Client: How can a small helical protein grip a surface where exposed hydrophobic side chains lie among polar and charged ones?

Consultant: It has to cover the hydrophobic groups without stranding polar ones away from water. That is the problem on this target, Armadillo repeat-containing protein 8 from rosids. Every structure and outcome here is computed, and none has been checked by experiment.

Client: The target sequence is: MPTSASTHRPEDLLTRLRSANADADAKLKALREVKNQIIGNRTKKLSYIKLGAVPAVVSVLAATADDCSSVLVQSAAALGSFACGFEAGVQAVLRAGAFPHLLRLLSNSNGKVVSQLI

The starting design, a 63-residue minibinder, is: NKIKEAAVKLLIEIFKTYKKKNPGSMEYLIKEVKKKLKEIEEEDPDDEELQFYVKELKKLLDS

Backbone model:
């Protein structure tokens, strides 16, 4: 059990998020696990912020194509979890340069593209 | 639209905290967000959950 559980370490999760070679599924799993660990846990939020997690998630958001909806949704949700009820989280999100990317997400047209496929 | 919904939810958390501390510096950002929210009301009117969060964010930005 100890050797198989090491994939949940913060450093390993962030390495996956920072990796140019990680596929969407690997990024999704890492985003979900970071989110699971920080929800309701301000100590974990702060630890992840000190490790550079917020810039890493913003970088994933910035690099992800407009049609890769699951990664876009989970990246925004993870940033929301850092920000929820936590001023230092909000500041970290803004300092990482998230705002232009959020405006981009507000203009996302994938719902309309799905209609066209029918 | 789950992508738009996730972005609106995050913006709600940002503006709840940051607007209170820096009201003058946020005017430009508020204007840009309001412009996008108007577009969403026109583009996604039947997405009830998205429109709920759009209304919540608009109330926050107008306060």
């Amino acid at each position: 059990m100890p050797t198989s559980a090491s994939t949940h370490r913060p450093e390993d999760l962030l390495t996956r998020l920072r990796s140019a070679n990680a596929d969407a599924d690997a990024k999704l799993k890492a985003l979900r696990e970071v989110k699971n660990q920080i929800i309701g846990n301000r100590t974990k939020k702060l630890s992840y912020i000190k490790l550079g997690a917020v810039p890493a998630v913003v970088s994933v958001l910035a690099a992800t194509a407009d049609d890769c909806s699951s990664v876009l949704v989970q990246s925004a949700a993870a940033l929301g979890s850092f920000a929820c009820g936590f001023e230092a989280g909000v500041q970290a999100v803004l300092r990482a340069g998230a705002f232009p990317h959020l405006l981009r997400l507000l203009s996302n047209s994938n719902g309309k593209v799905v209609s066209q496929l029918i | 639209n789950k992508i738009k919904e996730a972005a609106v939810k995050l913006l709600i958390e940002i503006f709840k905290t940051y607007k209170k501390k820096n009201p003058g510096s946020m005017e430009y950002l508020i204007k840009e967000v309001k412009k996008k929210l108007k577009e969403i009301e026109e583009e996604d009117p039947d997405d009830e959950e998205l429109q709920f969060y759009v209304k919540e964010l608009k109330k926050l930005l107008d306060s």

How do they meet?

Consultant: The binder's first helix lies along target residues including V73, A83, V90 and L102, while its second passes F99, L103 and L106. Every residue we discuss from 66 upward is the target's, and lower numbers are the binder's. Each variant is compared with the working design, the best so far.

Client: Start with K2->Q. The binder's K2 only grazes the target's V73.

Consultant: Predicted binding is about the same, so the starting design stays. Q2 forms a hydrogen bond with the target's G111, but between backbones, which requires no particular side chain.

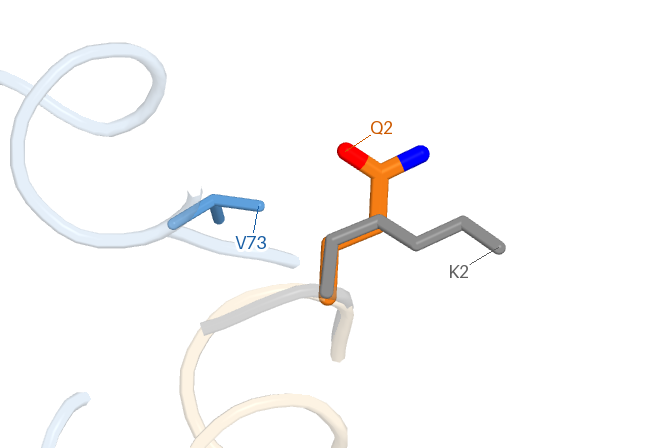
K2->Q beside the target's V73, with the old side chain gray, the new one orange and target residues blue. These views use one predicted model apiece and draw its polar contacts as dashes; the text counts only contacts that most of the models share.

Client: What about E43->Y? That second-helix glutamate just brushes the target's K112.

Consultant: It is predicted to weaken binding, and is dropped. Y43 finds no steady partner, while the binder's N1 and I3 lose N108, and L11 loses L106. Removing a negative charge near K112 may disturb how the binder sits.

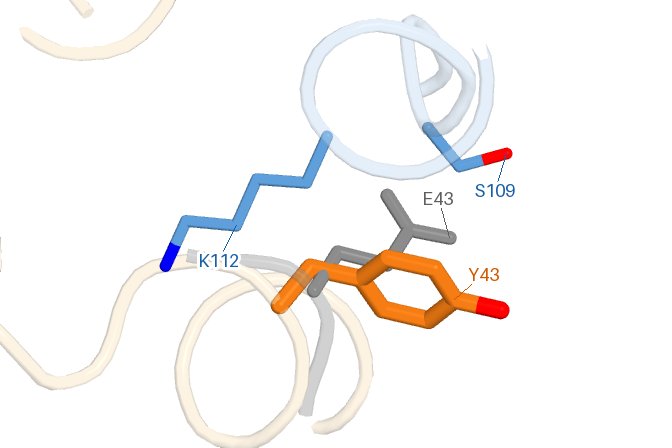
E43->Y with the target's S109 and K112.

Client: Next, T17->I with Y18->M. In the first helix, T17 rests against the target's E87 and V90, and Y18 against L94.

Consultant: The pair is predicted to bind more tightly and becomes the working design. I17 keeps the old contacts and adds G85 and F86, while M18 covers V90 as well as L94. The binder's E43 also gains a backbone hydrogen bond to K112. Nonpolar side chains without hydroxyls plausibly suit this hydrophobic patch, though neither swap can be credited separately.

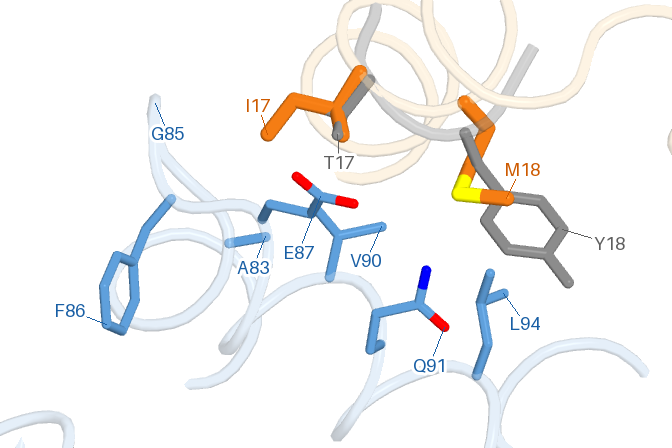
T17->I and Y18->M among the target's G85, F86, E87, V90 and L94.

Client: And I14->D with E43->Y? I14 leans on the target's L94, and E43 has that bond to K112.

Consultant: The predicted effect is strongly negative, so we keep neither. D14 makes only glancing contact with A83, V90, V93 and L102, and Y43 lies against N108. The contacts lost with E43->Y alone disappear again. The larger setback probably reflects aspartate in nonpolar surroundings, which compensate poorly for the water a charge gives up.

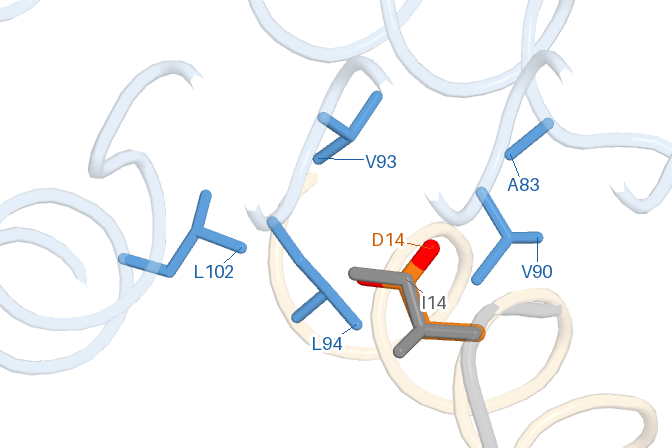
I14->D near the target's A83, V90, V93, L94 and L102.

Client: How about I17->L with K36->G? I17 spans the target's G85, F86, E87 and V90. K36 lies on L106 and hydrogen-bonds to S107.

Consultant: This variant is predicted to bind worse and is set aside. L17 has the same partners as isoleucine, but G36 hardly reaches L106 and loses the S107 bond, although the binder's E39 picks one up. I suspect the glycine, since lysine offers both a carbon chain for packing and a polar tip, but the swaps aren't separated.

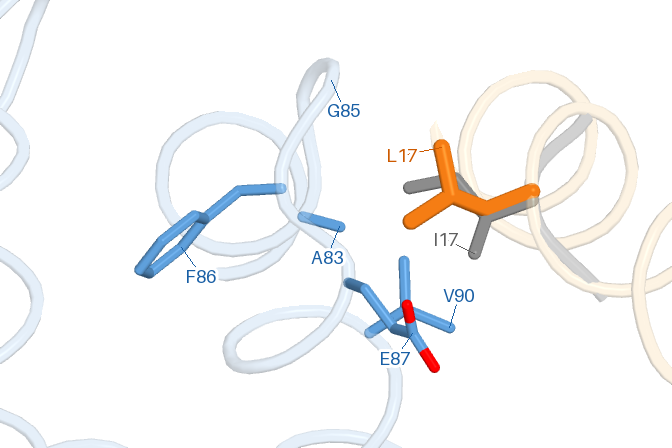
I17->L with the target's A83, G85, F86, E87 and V90.

Client: K21->E reverses a charge. K21 rests on the target's E87 and forms a salt bridge with it.

Consultant: Predicted binding hardly moves, and K21 stays. E21 still lies against E87, now like charge beside like. Water may screen this pair enough that neither attraction nor repulsion counts for much.

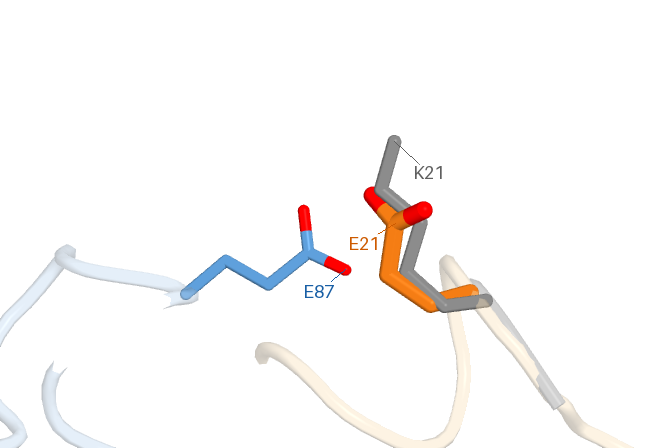
K21->E beside the target's E87.

Client: Take K2->I with K4->F. K2 skims the target's V73, and K4 sits against L106.

Consultant: Together they are predicted to weaken binding sharply, so both lysines remain. I2 settles on V73 and F4 on L106, but the binder's I3 loses L72 and E43 loses its K112 bond. The new side chains may shift the start of the helix. Matching hydrophobic groups locally doesn't guarantee a better fit overall.

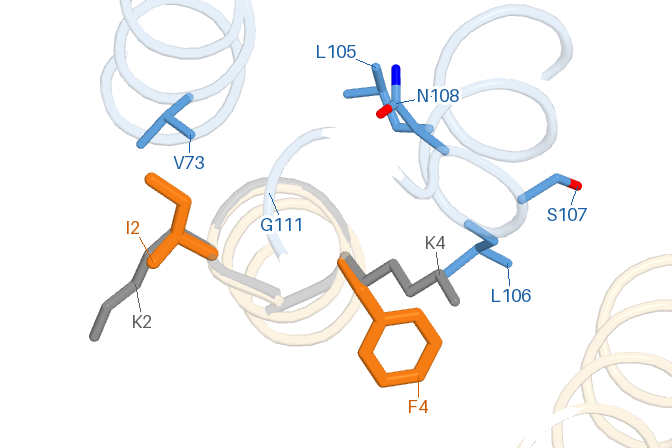
K2->I and K4->F near the target's V73, L105, L106 and N108.

Client: What does L29->E do? That second-helix leucine packs against the target's F99.

Consultant: It is predicted to strengthen binding, and joins the working design. E29 still touches F99, presumably through its carbon atoms, and the binder's M26 now reaches L94. Meanwhile F15 leaves F99, I17 leaves F86, and the K21 salt bridge opens. The binder may have settled differently, but the contacts don't clearly explain the gain.

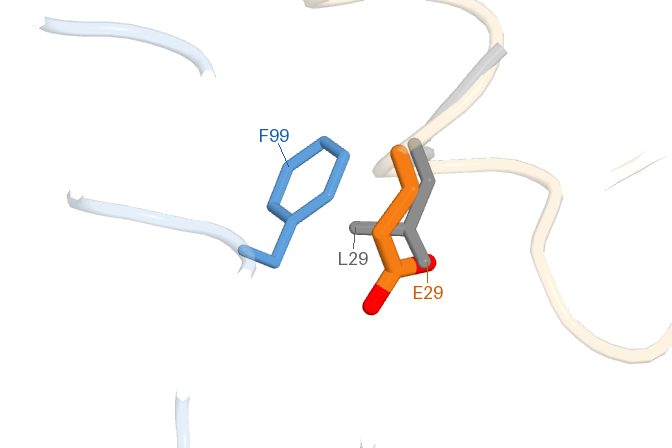
L29->E beside the target's F99.

Client: Now A7->G with L10->A. In the first helix, A7 touches the target's L105 and L106, and L10 touches L79 and L102.

Consultant: The predicted effect is positive, and both are carried forward. G7 makes only light contact, and A10 retains just L102. Elsewhere, the binder's V8 gains L106, E13 gains G80 and K36 gains L103, though I14 loses V90. Smaller side chains may let the helix sit closer, which could outweigh glycine's usual cost in a helix. Which swap matters more is unresolved.

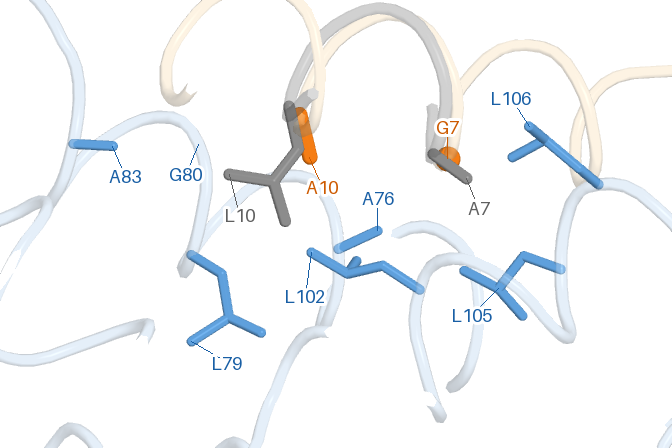
A7->G and L10->A facing the target's A76, L79, L102, L105 and L106.

Client: What of K2->Q with E29->R? K2 still grazes the target's V73, and E29 lies on F99.

Consultant: That combination is predicted to bind more weakly and isn't kept. Q2 hydrogen-bonds to S69 and touches V73, while R29 stays on F99. The binder's F15 returns to F99 and the K21 salt bridge re-forms, as in the leucine version. Since K2->Q was neutral earlier, losing E29 is the likelier cause.

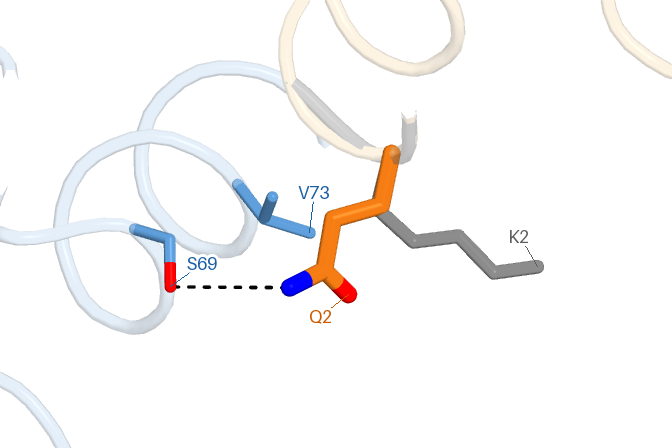
K2->Q with the target's S69 and V73.

Client: Consider K4->R with N22->H. K4 rests on the target's L106, and N22, in the binder's loop, brushes E87 and Q91.

Consultant: Binding is predicted to stay level, so the working design stands. R4 keeps the L106 contact, as suits another long, positive side chain. H22 hydrogen-bonds to E87 without evident benefit.

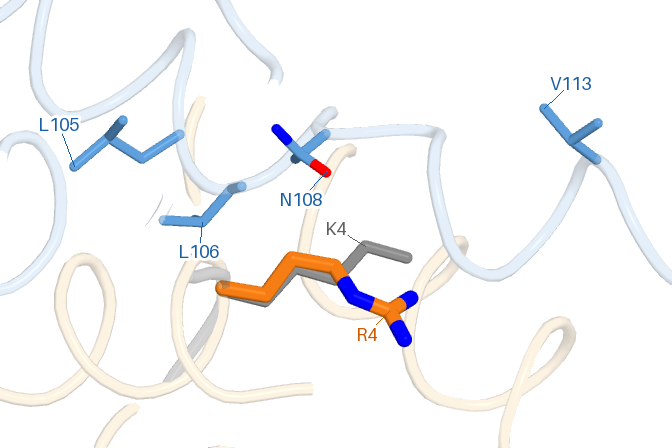
K4->R near the target's L105, L106, N108 and V113.

Client: And V8->I with I40->K? Both old residues touch the target's L106, one from each helix.

Consultant: The prediction is for weaker binding, so they are discarded. I8 remains on L106, while K40 trades packing for a hydrogen bond to that residue's backbone. The bond may not repay the lost nonpolar cover, though crowding by I8 is also possible.

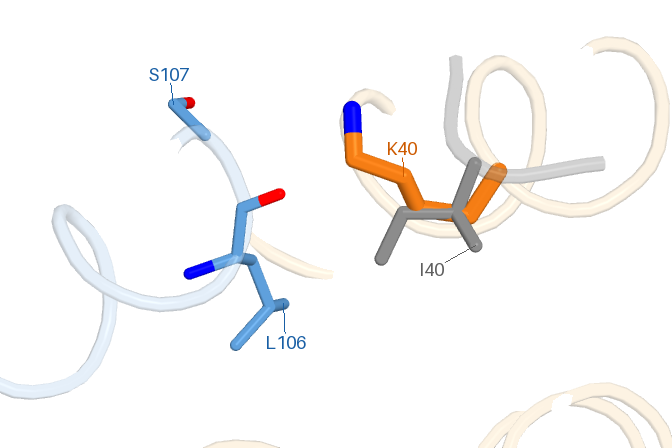
I40->K with the target's L106 and S107.

Client: Next is M18->L with E29->N. M18 covers the target's V90 and L94, and E29 meets F99.

Consultant: This one is predicted to bind worse, leaving the working design as it is. L18 and N29 keep those partners, but the binder's M26 loses L94, and the F15 contact and K21 salt bridge reappear. That suggests the arrangement seen with E29 is undone, although leucine may also fit less well than flexible methionine.

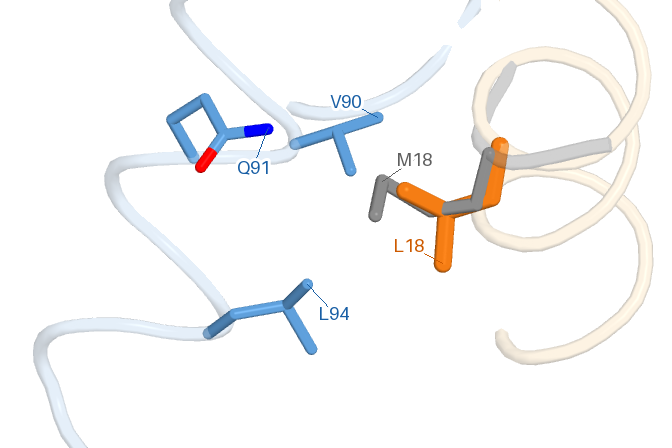
M18->L beside the target's V90, Q91 and L94.

Client: How do K4->W and I17->M fare? K4 lies against the target's L106, and I17 against G85, E87 and V90.

Consultant: Their predicted effect is negative, and neither is adopted. W4 stays on L106 and M17 adds F86, but the binder's I3 loses N108 and E13 loses G80. Both variants with an aromatic residue at position 4 disturb I3, so bulk there is suspect, though each includes a second swap.

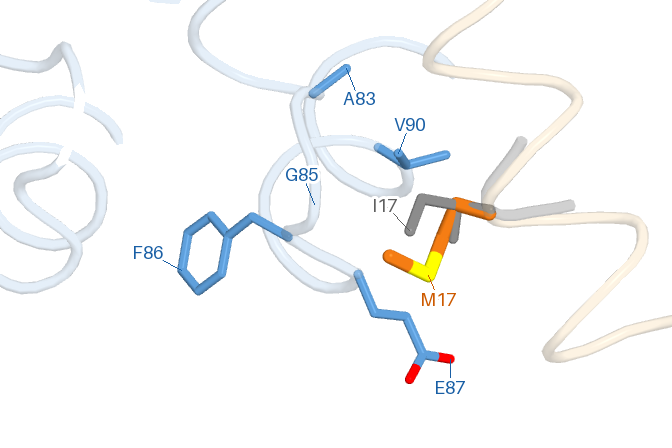
I17->M among the target's A83, G85, F86, E87 and V90.

Client: What about I3->N with L11->Y? I3 nestles among the target's S69, L72, L105 and N108, and L11 among F99, L102 and L106.

Consultant: Predicted binding is essentially unchanged, so I3 and L11 remain. N3 hydrogen-bonds to S69 and the backbone of D66. Y11 keeps leucine's partners, adds L103, and bonds to the backbone at F99 and L103. The new polar contacts may simply offset the packing lost at position 3.

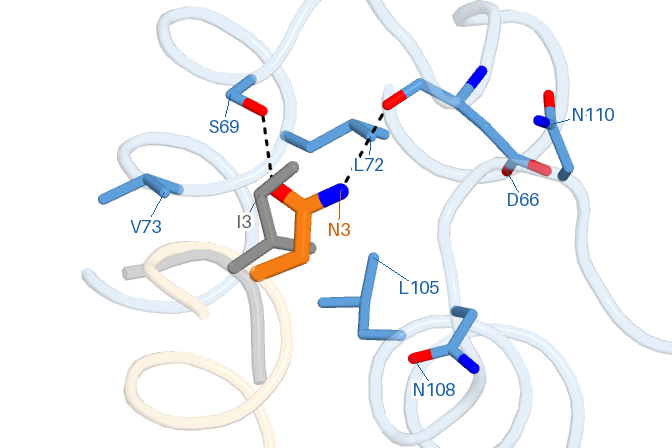
I3->N near the target's D66, S69, L72, L105 and N108.

Client: Then A6->F with I40->V? A6 touches the target's V73, and I40 touches L106.

Consultant: The predictions show no real difference, and we leave both out. F6 extends to A77 and V40 holds L106, while the binder's E13 loses G80. There seems to be room for a ring at position 6, with no clear reward in this pairing.

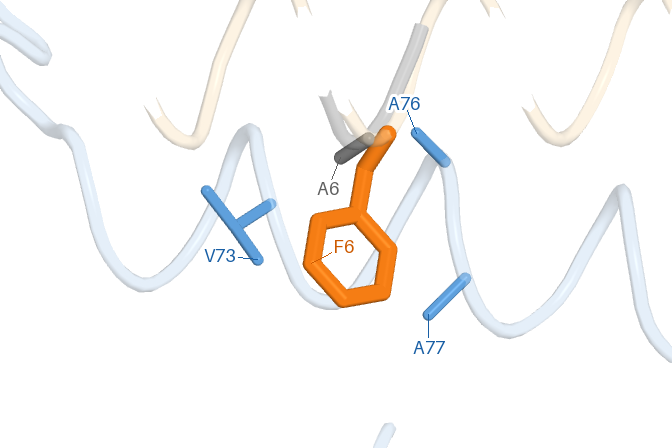
A6->F with the target's V73, A76 and A77.

Client: Take K4->E with E29->G. K4 sits on the target's L106, and E29 on F99.

Consultant: These are predicted to weaken binding and are not retained. E4 maintains its contact, but G29 scarcely reaches F99, which the binder's F15 and M26 now touch. The K21 salt bridge returns too. This resembles the other replacements of E29, though the charge reversal at position 4 could contribute.

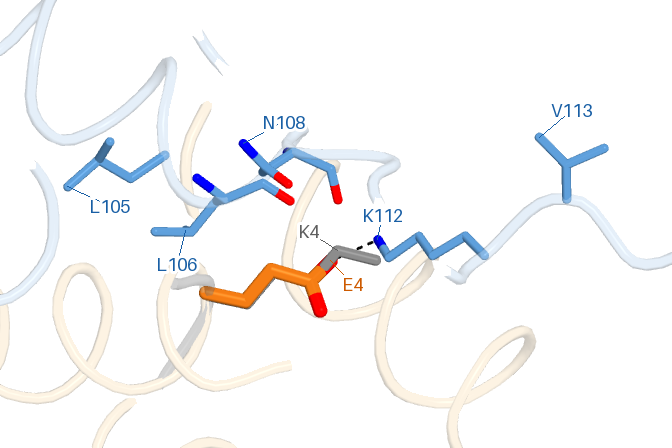
K4->E near the target's L105, L106, N108 and K112.

Client: What does K21->E do in the present working design, where K21 touches the target's E87 without a salt bridge?

Consultant: The predicted effect is neutral, and lysine stays. E21 again sits close to E87, reinforcing the inference that charge matters little at this position.

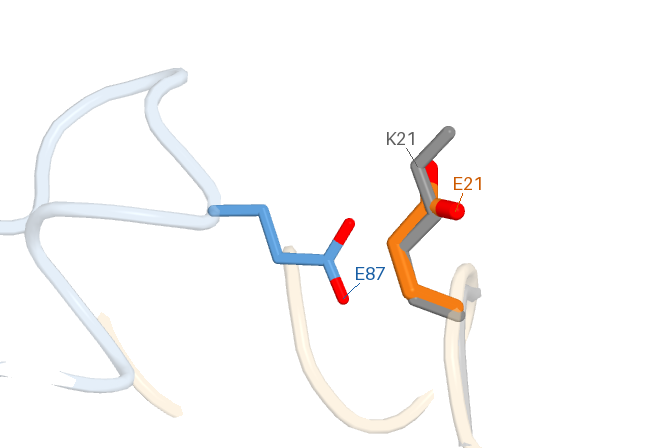
K21->E next to the target's E87.

Client: And N22->H by itself? N22 has only passing contact with the target's E87 and Q91.

Consultant: It is predicted to bind about as well, so it isn't taken up. H22 hydrogen-bonds to E87, but a bond at the edge probably just replaces one with water.

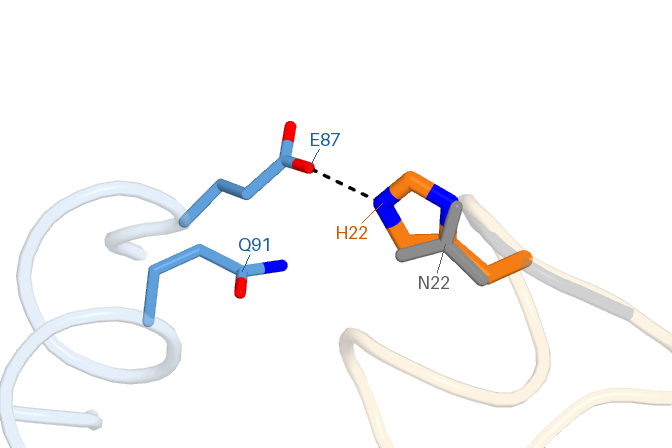
N22->H with the target's E87 and Q91.

Client: Which design comes out best overall?

Consultant: The one carrying A7->G, L10->A, T17->I, Y18->M and L29->E. It is predicted to bind far better than the starting design, with a confidently modelled interface. Its sequence is: NKIKEAGVKALIEIFKIMKKKNPGSMEYEIKEVKKKLKEIEEEDPDDEELQFYVKELKKLLDS

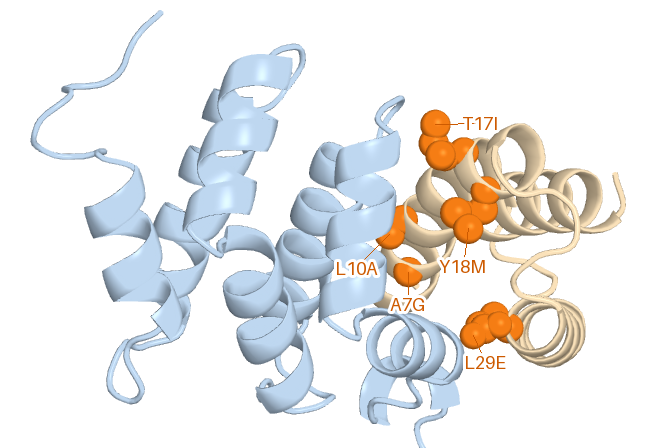
The whole final complex, with the target pale blue, the binder pale orange and side chains that differ from the start as orange spheres.

Client: So what does this target want from a binder?

Consultant: The predictions favor close nonpolar packing along the first helix. Binder I14, I17 and M18 cover the target's V90 and L94 patch, L11 meets F99, L102 and L106, and I3 sits by L72 and L105, although the N3 and Y11 pair does about as well. Small residues are favored at 7 and 10, taken together. On the second helix, the predictions favor glutamate at 29 beside F99, lysine at 36 reaching L106 and S107, a nonpolar residue at 40, and glutamate over tyrosine at 43.

They argue against replacing E29 and, from paired swaps only, against aspartate at 14, aromatics at 4, glycine at 36 and lysine at 40. Salt bridges and hydrogen bonds to the target's E87 bring little predicted benefit, so the predictions favor fitting the hydrophobic surface first.